A leucine near the C-terminal end of the target, on a loop and next to an isoleucine, was the most distinctive residue of this site: framework, CDR1, CDR2 and CDR3 residues of the starting nanobody all gathered around it. The target was a DUF5678 domain-containing protein from Clostridium, possibly just one domain of it. All structures and outcomes described here are model predictions, and none has been checked by experiment.

Target sequence: MLWNEVRKTYPNKWIVFDSLKQHEEDNKLIIEDVAIIEVFDDINDAFKCYRMLHRKDKTRELSFGNTKEELLVYENERIGLIR

Starting nanobody: QVQLQESGGGLVQAGGSLRLSCAASGNLSLILATGWYRQAPGKERELVASITDEGSTNYADSVKGRFTISRDNAKNTVYLQMNSLKPEDTAVYYCAAEKISGGGFSYRYRNSPIYWGQGTQVTVSS

Co-folded model of the target and the binder:
């Protein structure tokens, strides 16, 4: 499902998803197409869901984001505190 | 939205110990991890140790077995116990917290902001 279609279908929602298609631009990863897993009103519920799924299979391309964002953008070269 | 205050730095002889504290305040919801970076003169800032919201820890190879990170949730404080200190441990130590905000999160492709403390000097003399 294209991100623009997700935004139209679920306005102002937190989406837990698998990334199906993305592209890289200037050290950023831009999400284009997603497989929706679950939709939430509350970021804390989305994070709990995401974290549970990530524990079960760390090899999946799992993410969550808000449909307020016209583009979902992640920074590929940023080092986080968690590995 | 997150304020971090380090304490416990100072001057110590080689082989000695120090305990650093990082007190967090402000909006502390959705913190993924808290940890310590250090920066020695003329070097880049490097991750020393981190602890996740679930209690999992990670250490740089250079400090494994000598340093221990821990957290007191009641005080919103993260500690770095530094034992068997060496002159090469001399650096400014920065507390850092990674938080979910903005457009979401992915462990593989990070977009989570990191909030930094002001740093505390640790000097290990021979």
């Amino acid at each position: 499902m294209l991100w623009n279609e997700v935004r139209k279908t679920y306005p102002n929602k937190w989406i837990v998803f698998d990334s199906l298609k993305q592209h890289e631009e200037d050290n950023k990863l831009i999400i284009e197409d997603v497989a929706i897993i679950e939709v939430f009103d509350d970021i804390n519920d989305a994070f709990k869901c995401y974290r549970m799924l990530h524990r079960k299979d760390k090899t999946r391309e799992l993410s969550f984001g808000n449909t307020k964002e016209e583009l979902l953008v992640y920074e590929n070269e940023r080092i986080g505190l968690i590995r | 939205q997150v304020q971090l205050q380090e304490s416990g730095g100072g001057l110590v002889q080689a082989g000695g110990s120090l305990r650093l504290s990082c007190a967090a305040s402000g909006n502390l919801s959705l913190i993924l991890a808290t940890g310590w970076y250090r920066q020695a003169p003329g070097k880049e800032r490097e991750l020393v140790a981190s602890i996740t919201d679930e209690g999992s820890t990670n250490y740089a190879d250079s400090v494994k077995g000598r340093f221990t990170i821990s957290r007191d949730n009641a005080k919103n404080t993260v500690y770095l116990q530094m034992n068997s200190l060496k002159p090469e441990d001399t650096a400014v130590y920065y507390c850092a917290a990674e938080k979910i905000s903005g457009g979401g999160f992915s462990y593989r492709y990070r977009n989570s902001p990191i909030y930094w403390g002001q740093g505390t000097q640790v000097t290990v003399s021979s």

Residues are numbered sequentially along each chain, not by an antibody scheme. That leucine, target L81, was surrounded by binder A33, Y37, S50, A96 and E98. CDR1 lay against the target helix carrying I43, N44 and F47, while D53 and E54 in CDR2 formed salt bridges with arginines further along it. The long CDR3 ran across target Y50, F64 and Y74. Each step was made on the best design so far and compared with it.

The first step combined L32W in CDR1 with G103E in CDR3, and the modelled interaction stayed about the same. Binder W32 kept the leucine's contact with target F47 and also reached I82. Binder E103, like the glycine before it, only grazed the target around F64. Nearby, binder Y107 traded its backbone hydrogen bond to target Y50 for one to L62. The gains and losses may have cancelled, and neither swap was kept.

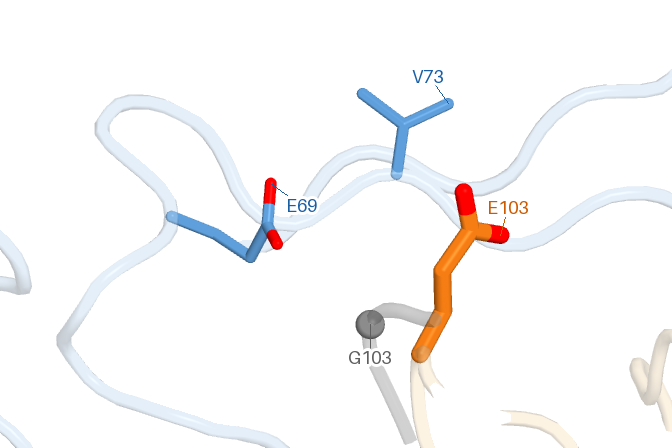
G103E near target E69 and V73, with the old side chain in gray, the new one in orange and target residues in blue. Each close-up shows one of several predicted models, with close polar atoms joined by dashes; the text follows the consensus of the predictions, so the two can differ.

R110N, in CDR3, made no appreciable difference in silico. The arginine had paired backbone to backbone with target E75 and hydrogen-bonded to the backbone of I82, whereas the asparagine merely brushed E75, E77 and G80. Those bonds apparently contributed little in this arrangement of the loop. R110 stayed.

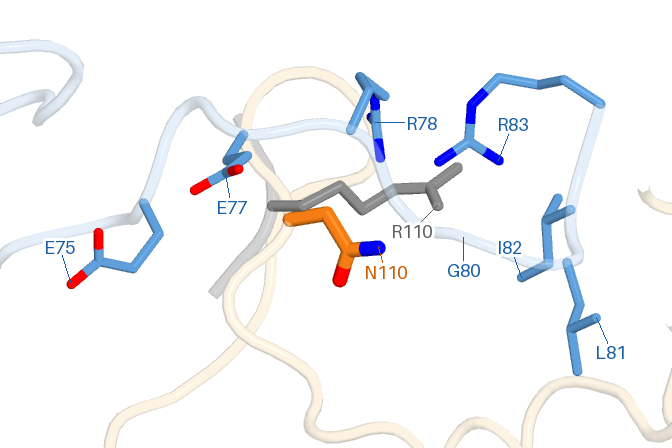
R110N beside target E75, E77 and the stretch from G80 to R83.

With F105I, the design again performed about as well as the start in silico. The isoleucine preserved the phenylalanine's contacts with target Y50 and F64, including the backbone pairing with F64, and added F47. Binder R108 gained a salt bridge with target E24, while binder Y107 lost hold of Y50. An aromatic ring thus seemed unnecessary at binder position 105, but the swap was not adopted.

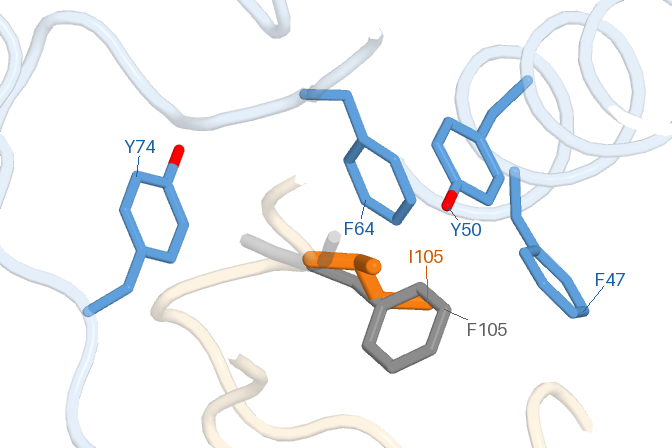
F105I among target F47, Y50, F64 and Y74.

S101K and Y109H together left the modelled interaction essentially unchanged. Binder S101 had no stable contact, and the lysine only skimmed target W14 and I43. Binder H109 kept the tyrosine's contacts with target L29 and N76, gave up Y74 and added a hydrogen bond to E24. The backbone pairing with target F64 passed from binder F105 to G103, suggesting that CDR3 could slide along the target. The start remained the best design so far.

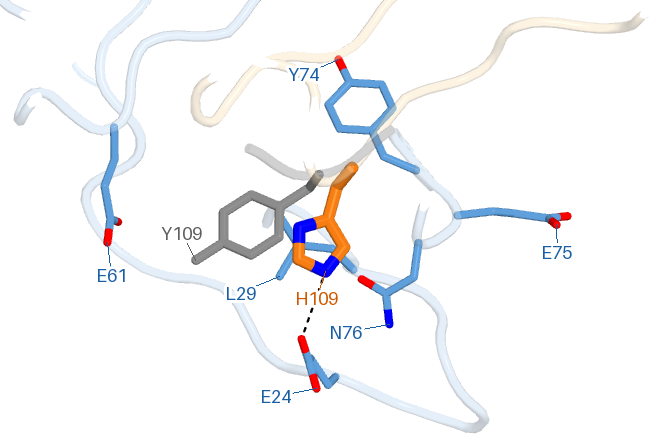
Y109H with target E24, L29, Y74 and N76 around it.

The next swap was Y109R, and the modelled interaction got stronger. The tyrosine had rested against target L29, Y74 and N76, and the arginine retained only Y74, so its direct contacts did not explain the gain. A long, positive side chain could suit a surface with acidic residues such as target E69. The loop also seemed to have settled differently, since binder Y107 no longer had a stable contact. Y109R was carried forward.

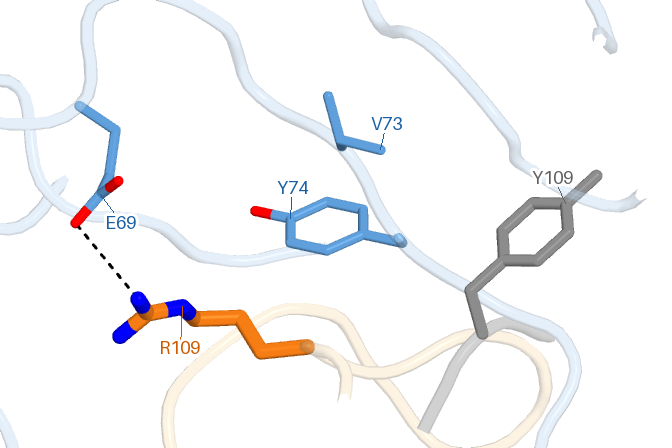
Y109R near target E69, V73 and Y74, with the old binder laid onto the new pose.

A step combining L32I, T34M, Y107W and I114L outperformed that design in silico. The most visible change was at binder position 107, where the tryptophan lay against target E24, N27, K28, L29, Y74, E75 and N76. A broad indole can cover both hydrophobic side chains and the aliphatic stems of polar ones, which plausibly suited this mixed patch. Binder L114 reached target L81, where the isoleucine had only grazed G80. Binder I32 kept the leucine's contacts with target F47 and I82, and position 34 stayed at the fringe of L81. The credit could not be divided, and all four swaps entered the best design so far.

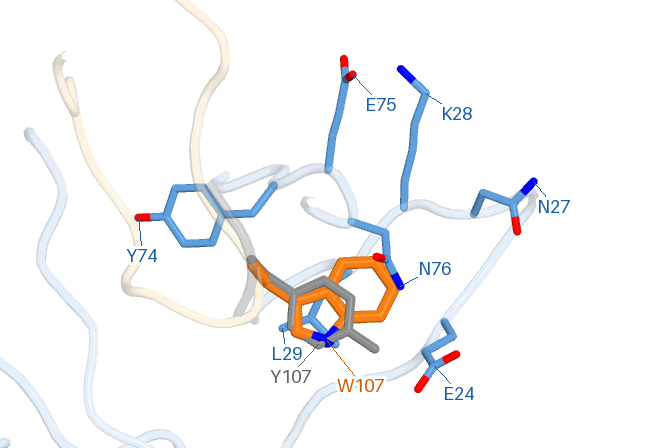
Y107W against target E24, N27, K28, L29, Y74, E75 and N76.

S29N, D53W, G102S and L114M, made together, were expected neither to help nor to hurt. Binder N29 still touched target N44 but lacked the serine's hydrogen bond. Binder W53 lay along target R51 and R55, giving up the aspartate's salt bridge with R51. Binder S102 made new hydrogen bonds to target Y74 and the backbone of F64, while M114 fell away from L81. The new contacts may simply have offset the lost ones, and the set was dropped.

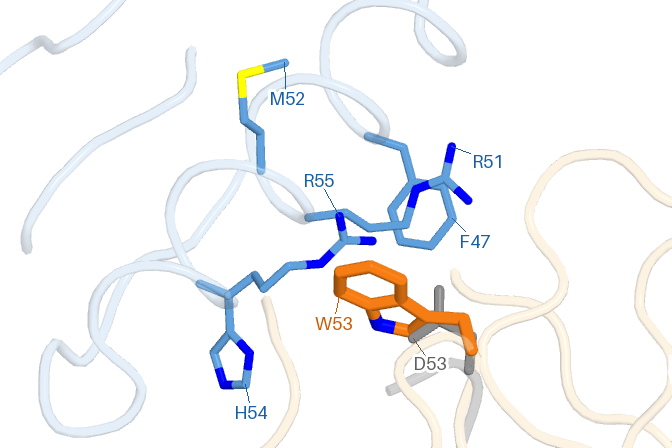
D53W beside target F47, R51, H54 and R55.

I32Y alone made the modelled interaction much weaker. The isoleucine had touched both target F47 and I82, and the tyrosine held only I82. Further away, binder L47 lost target R83 and binder W107 lost N27. Bulk alone was an unlikely cause, because tryptophan had been tolerated here in the first step, albeit in a different background. Leucine, isoleucine and tryptophan had all reached F47, so the tyrosine may have fitted poorly between these hydrophobic residues, perhaps because of its hydroxyl. I32 was retained.

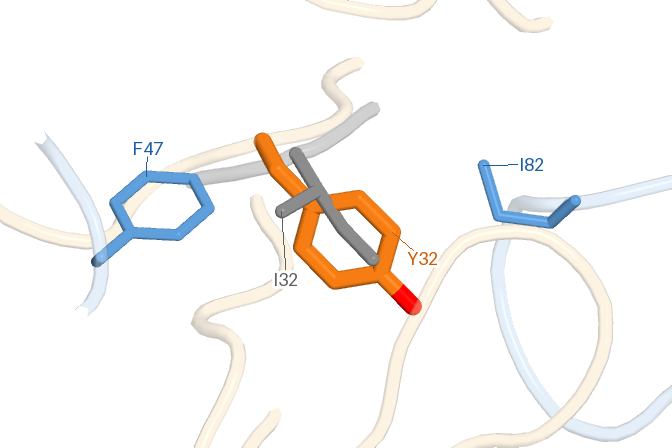
I32Y with target F47 and I82.

The pair E54V and F105V was expected to help. Binder E54 had hydrogen-bonded to target H54 and leaned on R55; the valine rested against both and made a backbone hydrogen bond to K58. Binder F105 had by then moved to the spot that Y107 occupied at the start, against target Y50, H54 and I82. The smaller valine kept H54, I82 and the backbone hydrogen bond to Y50. Elsewhere, binder L30 reached target F64, binder Y37 bonded to the backbone of G80, and binder D53 lost its salt bridge with R51. Compact side chains may have let the nanobody seat better around the helix, though neither swap was tried alone. Both were carried forward.

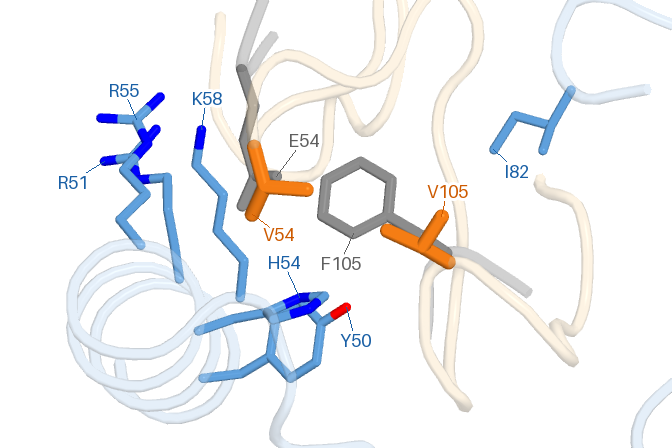
F105V and E54V along target Y50, R51, H54, R55, K58 and I82.

A33G, I100T, G103F and L114N together underperformed badly in silico, and the model could no longer place the nanobody with confidence. Binder A33 had touched target L81 and I82, L114 had touched L81, and I100 had lain against F64. Each of those swaps removed nonpolar surface, while G103F put a large ring on a residue whose backbone paired with F64. Any of them could have been responsible, and none was kept.

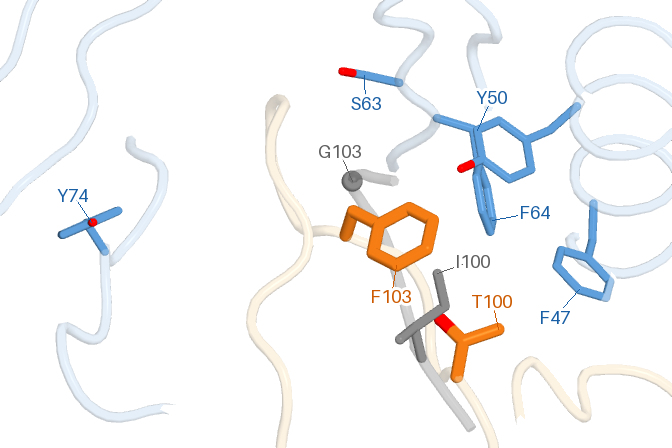
G103F and I100T near target F47, Y50, F64 and Y74.

D53F with L114E was expected to hurt severely, and gave no reliable pose. Binder D53 had formed a salt bridge and a backbone hydrogen bond with target R55, and phenylalanine could not supply the charge. L114E put a carboxylate where leucine had met target L81. Since tryptophan at 53 had been tolerated in an earlier design, the charge beside L81 was a reasonable suspect, but the two effects were not separated. The pair was rejected.

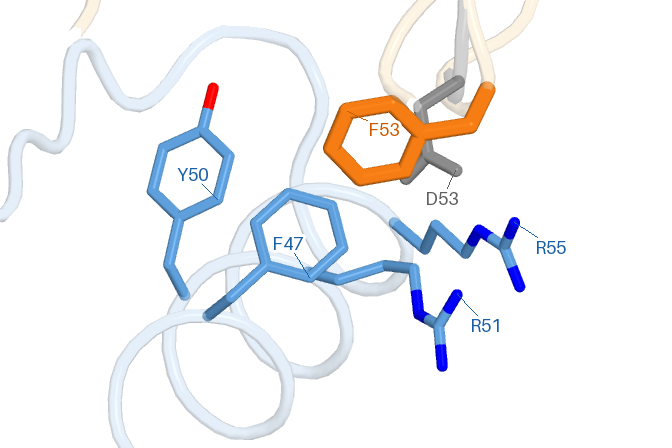
D53F near target F47, Y50, R51 and R55, with the variant laid onto the earlier design's pose.

The single swap G102V weakened the modelled interaction sharply and left the nanobody without a dependable placement. The glycine had only brushed target F64 and Y74, so lost contacts could hardly account for this. Serine had been accepted here earlier, among other swaps. A branched valine may have crowded the target or restricted the backbone just before binder G103 paired with F64. G102 stayed.

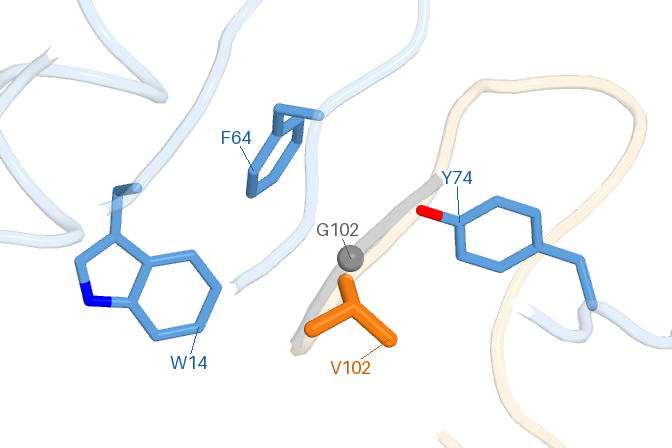
G102V beside target W14, F64 and Y74.

L30V, S101A, R108Y and R110Q as a group fell far short of the best design so far in silico, with no trustworthy pose. Binder L30 had spanned target I43, F47 and F64, a reach that valine might lack. Binder R108 had paired with the backbone of target E75, bonded to that of I79 and touched I82. Binder R110 had rested on target I79, and S101 had been marginal. Shortening the leucine and removing positive charge near target E75 and E77 were both plausible causes. All four swaps were discarded.

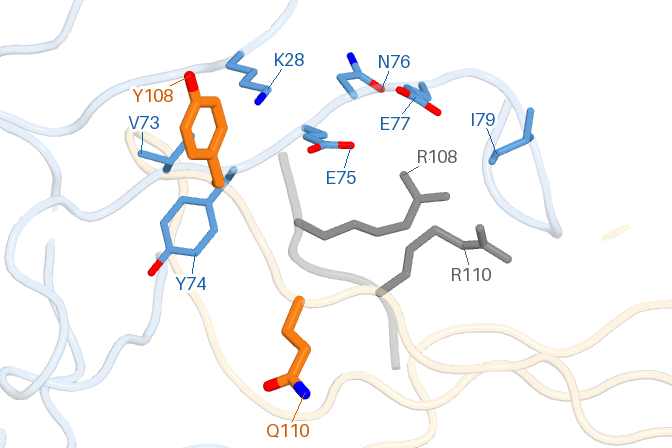
R108Y and R110Q near target Y74, E75, E77 and I79, with the variant laid onto the earlier design's pose.

After V54W and G103V, the modelled interaction was far weaker. The pose shifted, and binder W54 lay on target R51 instead of the valine's H54, R55 and K58. Binder V103 lost the glycine's backbone pairing with target F64, and binder D53 switched its salt bridge from R55 to R51. Glutamate at 103 had been tolerated at the start, when that position made no such pairing, so any need for glycine probably depended on how the loop sat. Neither swap was isolated or kept.

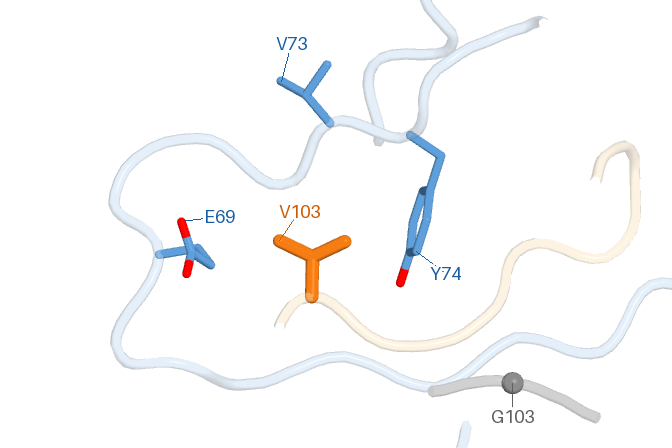
G103V near target E69, V73 and Y74, with the old binder laid onto the new pose.

W107F, on its own, was expected to hurt a great deal. Of the tryptophan's broad patch, the phenylalanine retained only target L29, and it moved over to E61 and the backbone of L62. The pose shifted, with binder S106 losing its hydrogen bond to target E61 and binder R108 its bond to I79. Together with the earlier tyrosine's lack of stable contact, this suggested that the larger indole held the loop in place. W107 was retained.

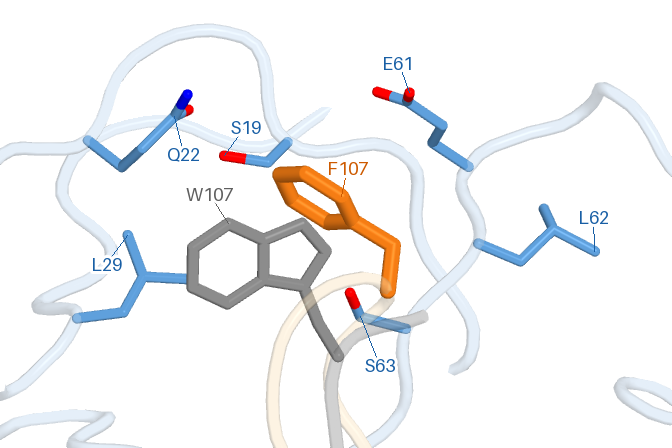
W107F near target L29, E61, L62 and S63, with the old binder laid onto the new pose.

Combining V54G, G103A, V105A and R109S produced a design that underperformed heavily in silico and could not be docked with confidence. The swaps at binder 54 and 105 trimmed the side chains flanking target H54, and G103A added a methyl group at the pairing with F64. Binder R109 had by then formed a salt bridge with target E69, bonded to the backbone of V73 and rested on Y74, which a short serine was unlikely to reproduce. The individual costs remained unknown, and the set was dropped.

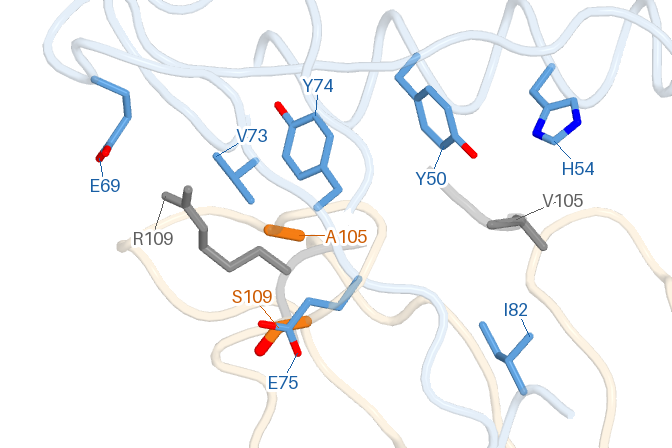
R109S and V105A near target Y50, H54, E69, Y74 and I82, with the variant laid onto the earlier design's pose.

The best design overall carried L32I, T34M, E54V, F105V, Y107W, Y109R and I114L. It far outperformed the start in silico, although its predicted interface was only moderately confident.

Final nanobody: QVQLQESGGGLVQAGGSLRLSCAASGNLSLIIAMGWYRQAPGKERELVASITDVGSTNYADSVKGRFTISRDNAKNTVYLQMNSLKPEDTAVYYCAAEKISGGGVSWRRRNSPLYWGQGTQVTVSS

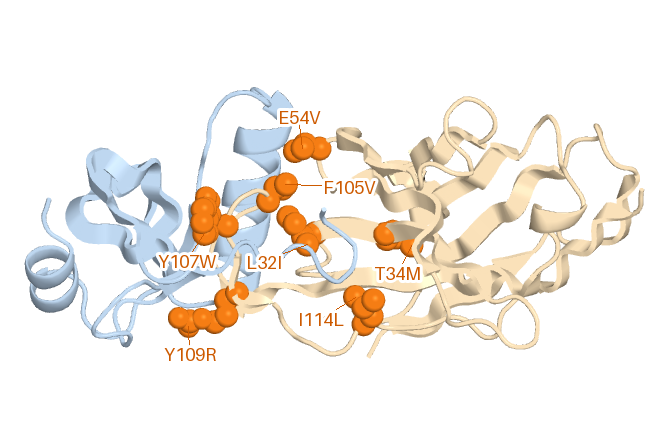
The whole final complex, with the target in pale blue, the binder in pale orange and the side chains that differ from the start as orange spheres.

For this target, the predictions favored a mostly nonpolar enclosure of L81 and I82, built from binder I32, A33, Y37, A96 and L114, with S50 and E98 bonding to the L81 backbone. Along the target helix, they favored leucine at binder 30 against I43 and F47, and compact valines at binder 54 and 105 around H54, with D53 pairing with R55. In CDR3, they favored glycines at 102 and 103 beside target F64, tryptophan at 107 across the patch around L29 and Y74, and arginine at 109 near E69. Single swaps gave the firmest support to W107 and R109, and the clearest warnings against tyrosine at 32, valine at 102 and phenylalanine at 107. Polar residues at 114, bulk at 54 or 103, and loss of R108 also appeared unfavorable, but only in combination with other swaps.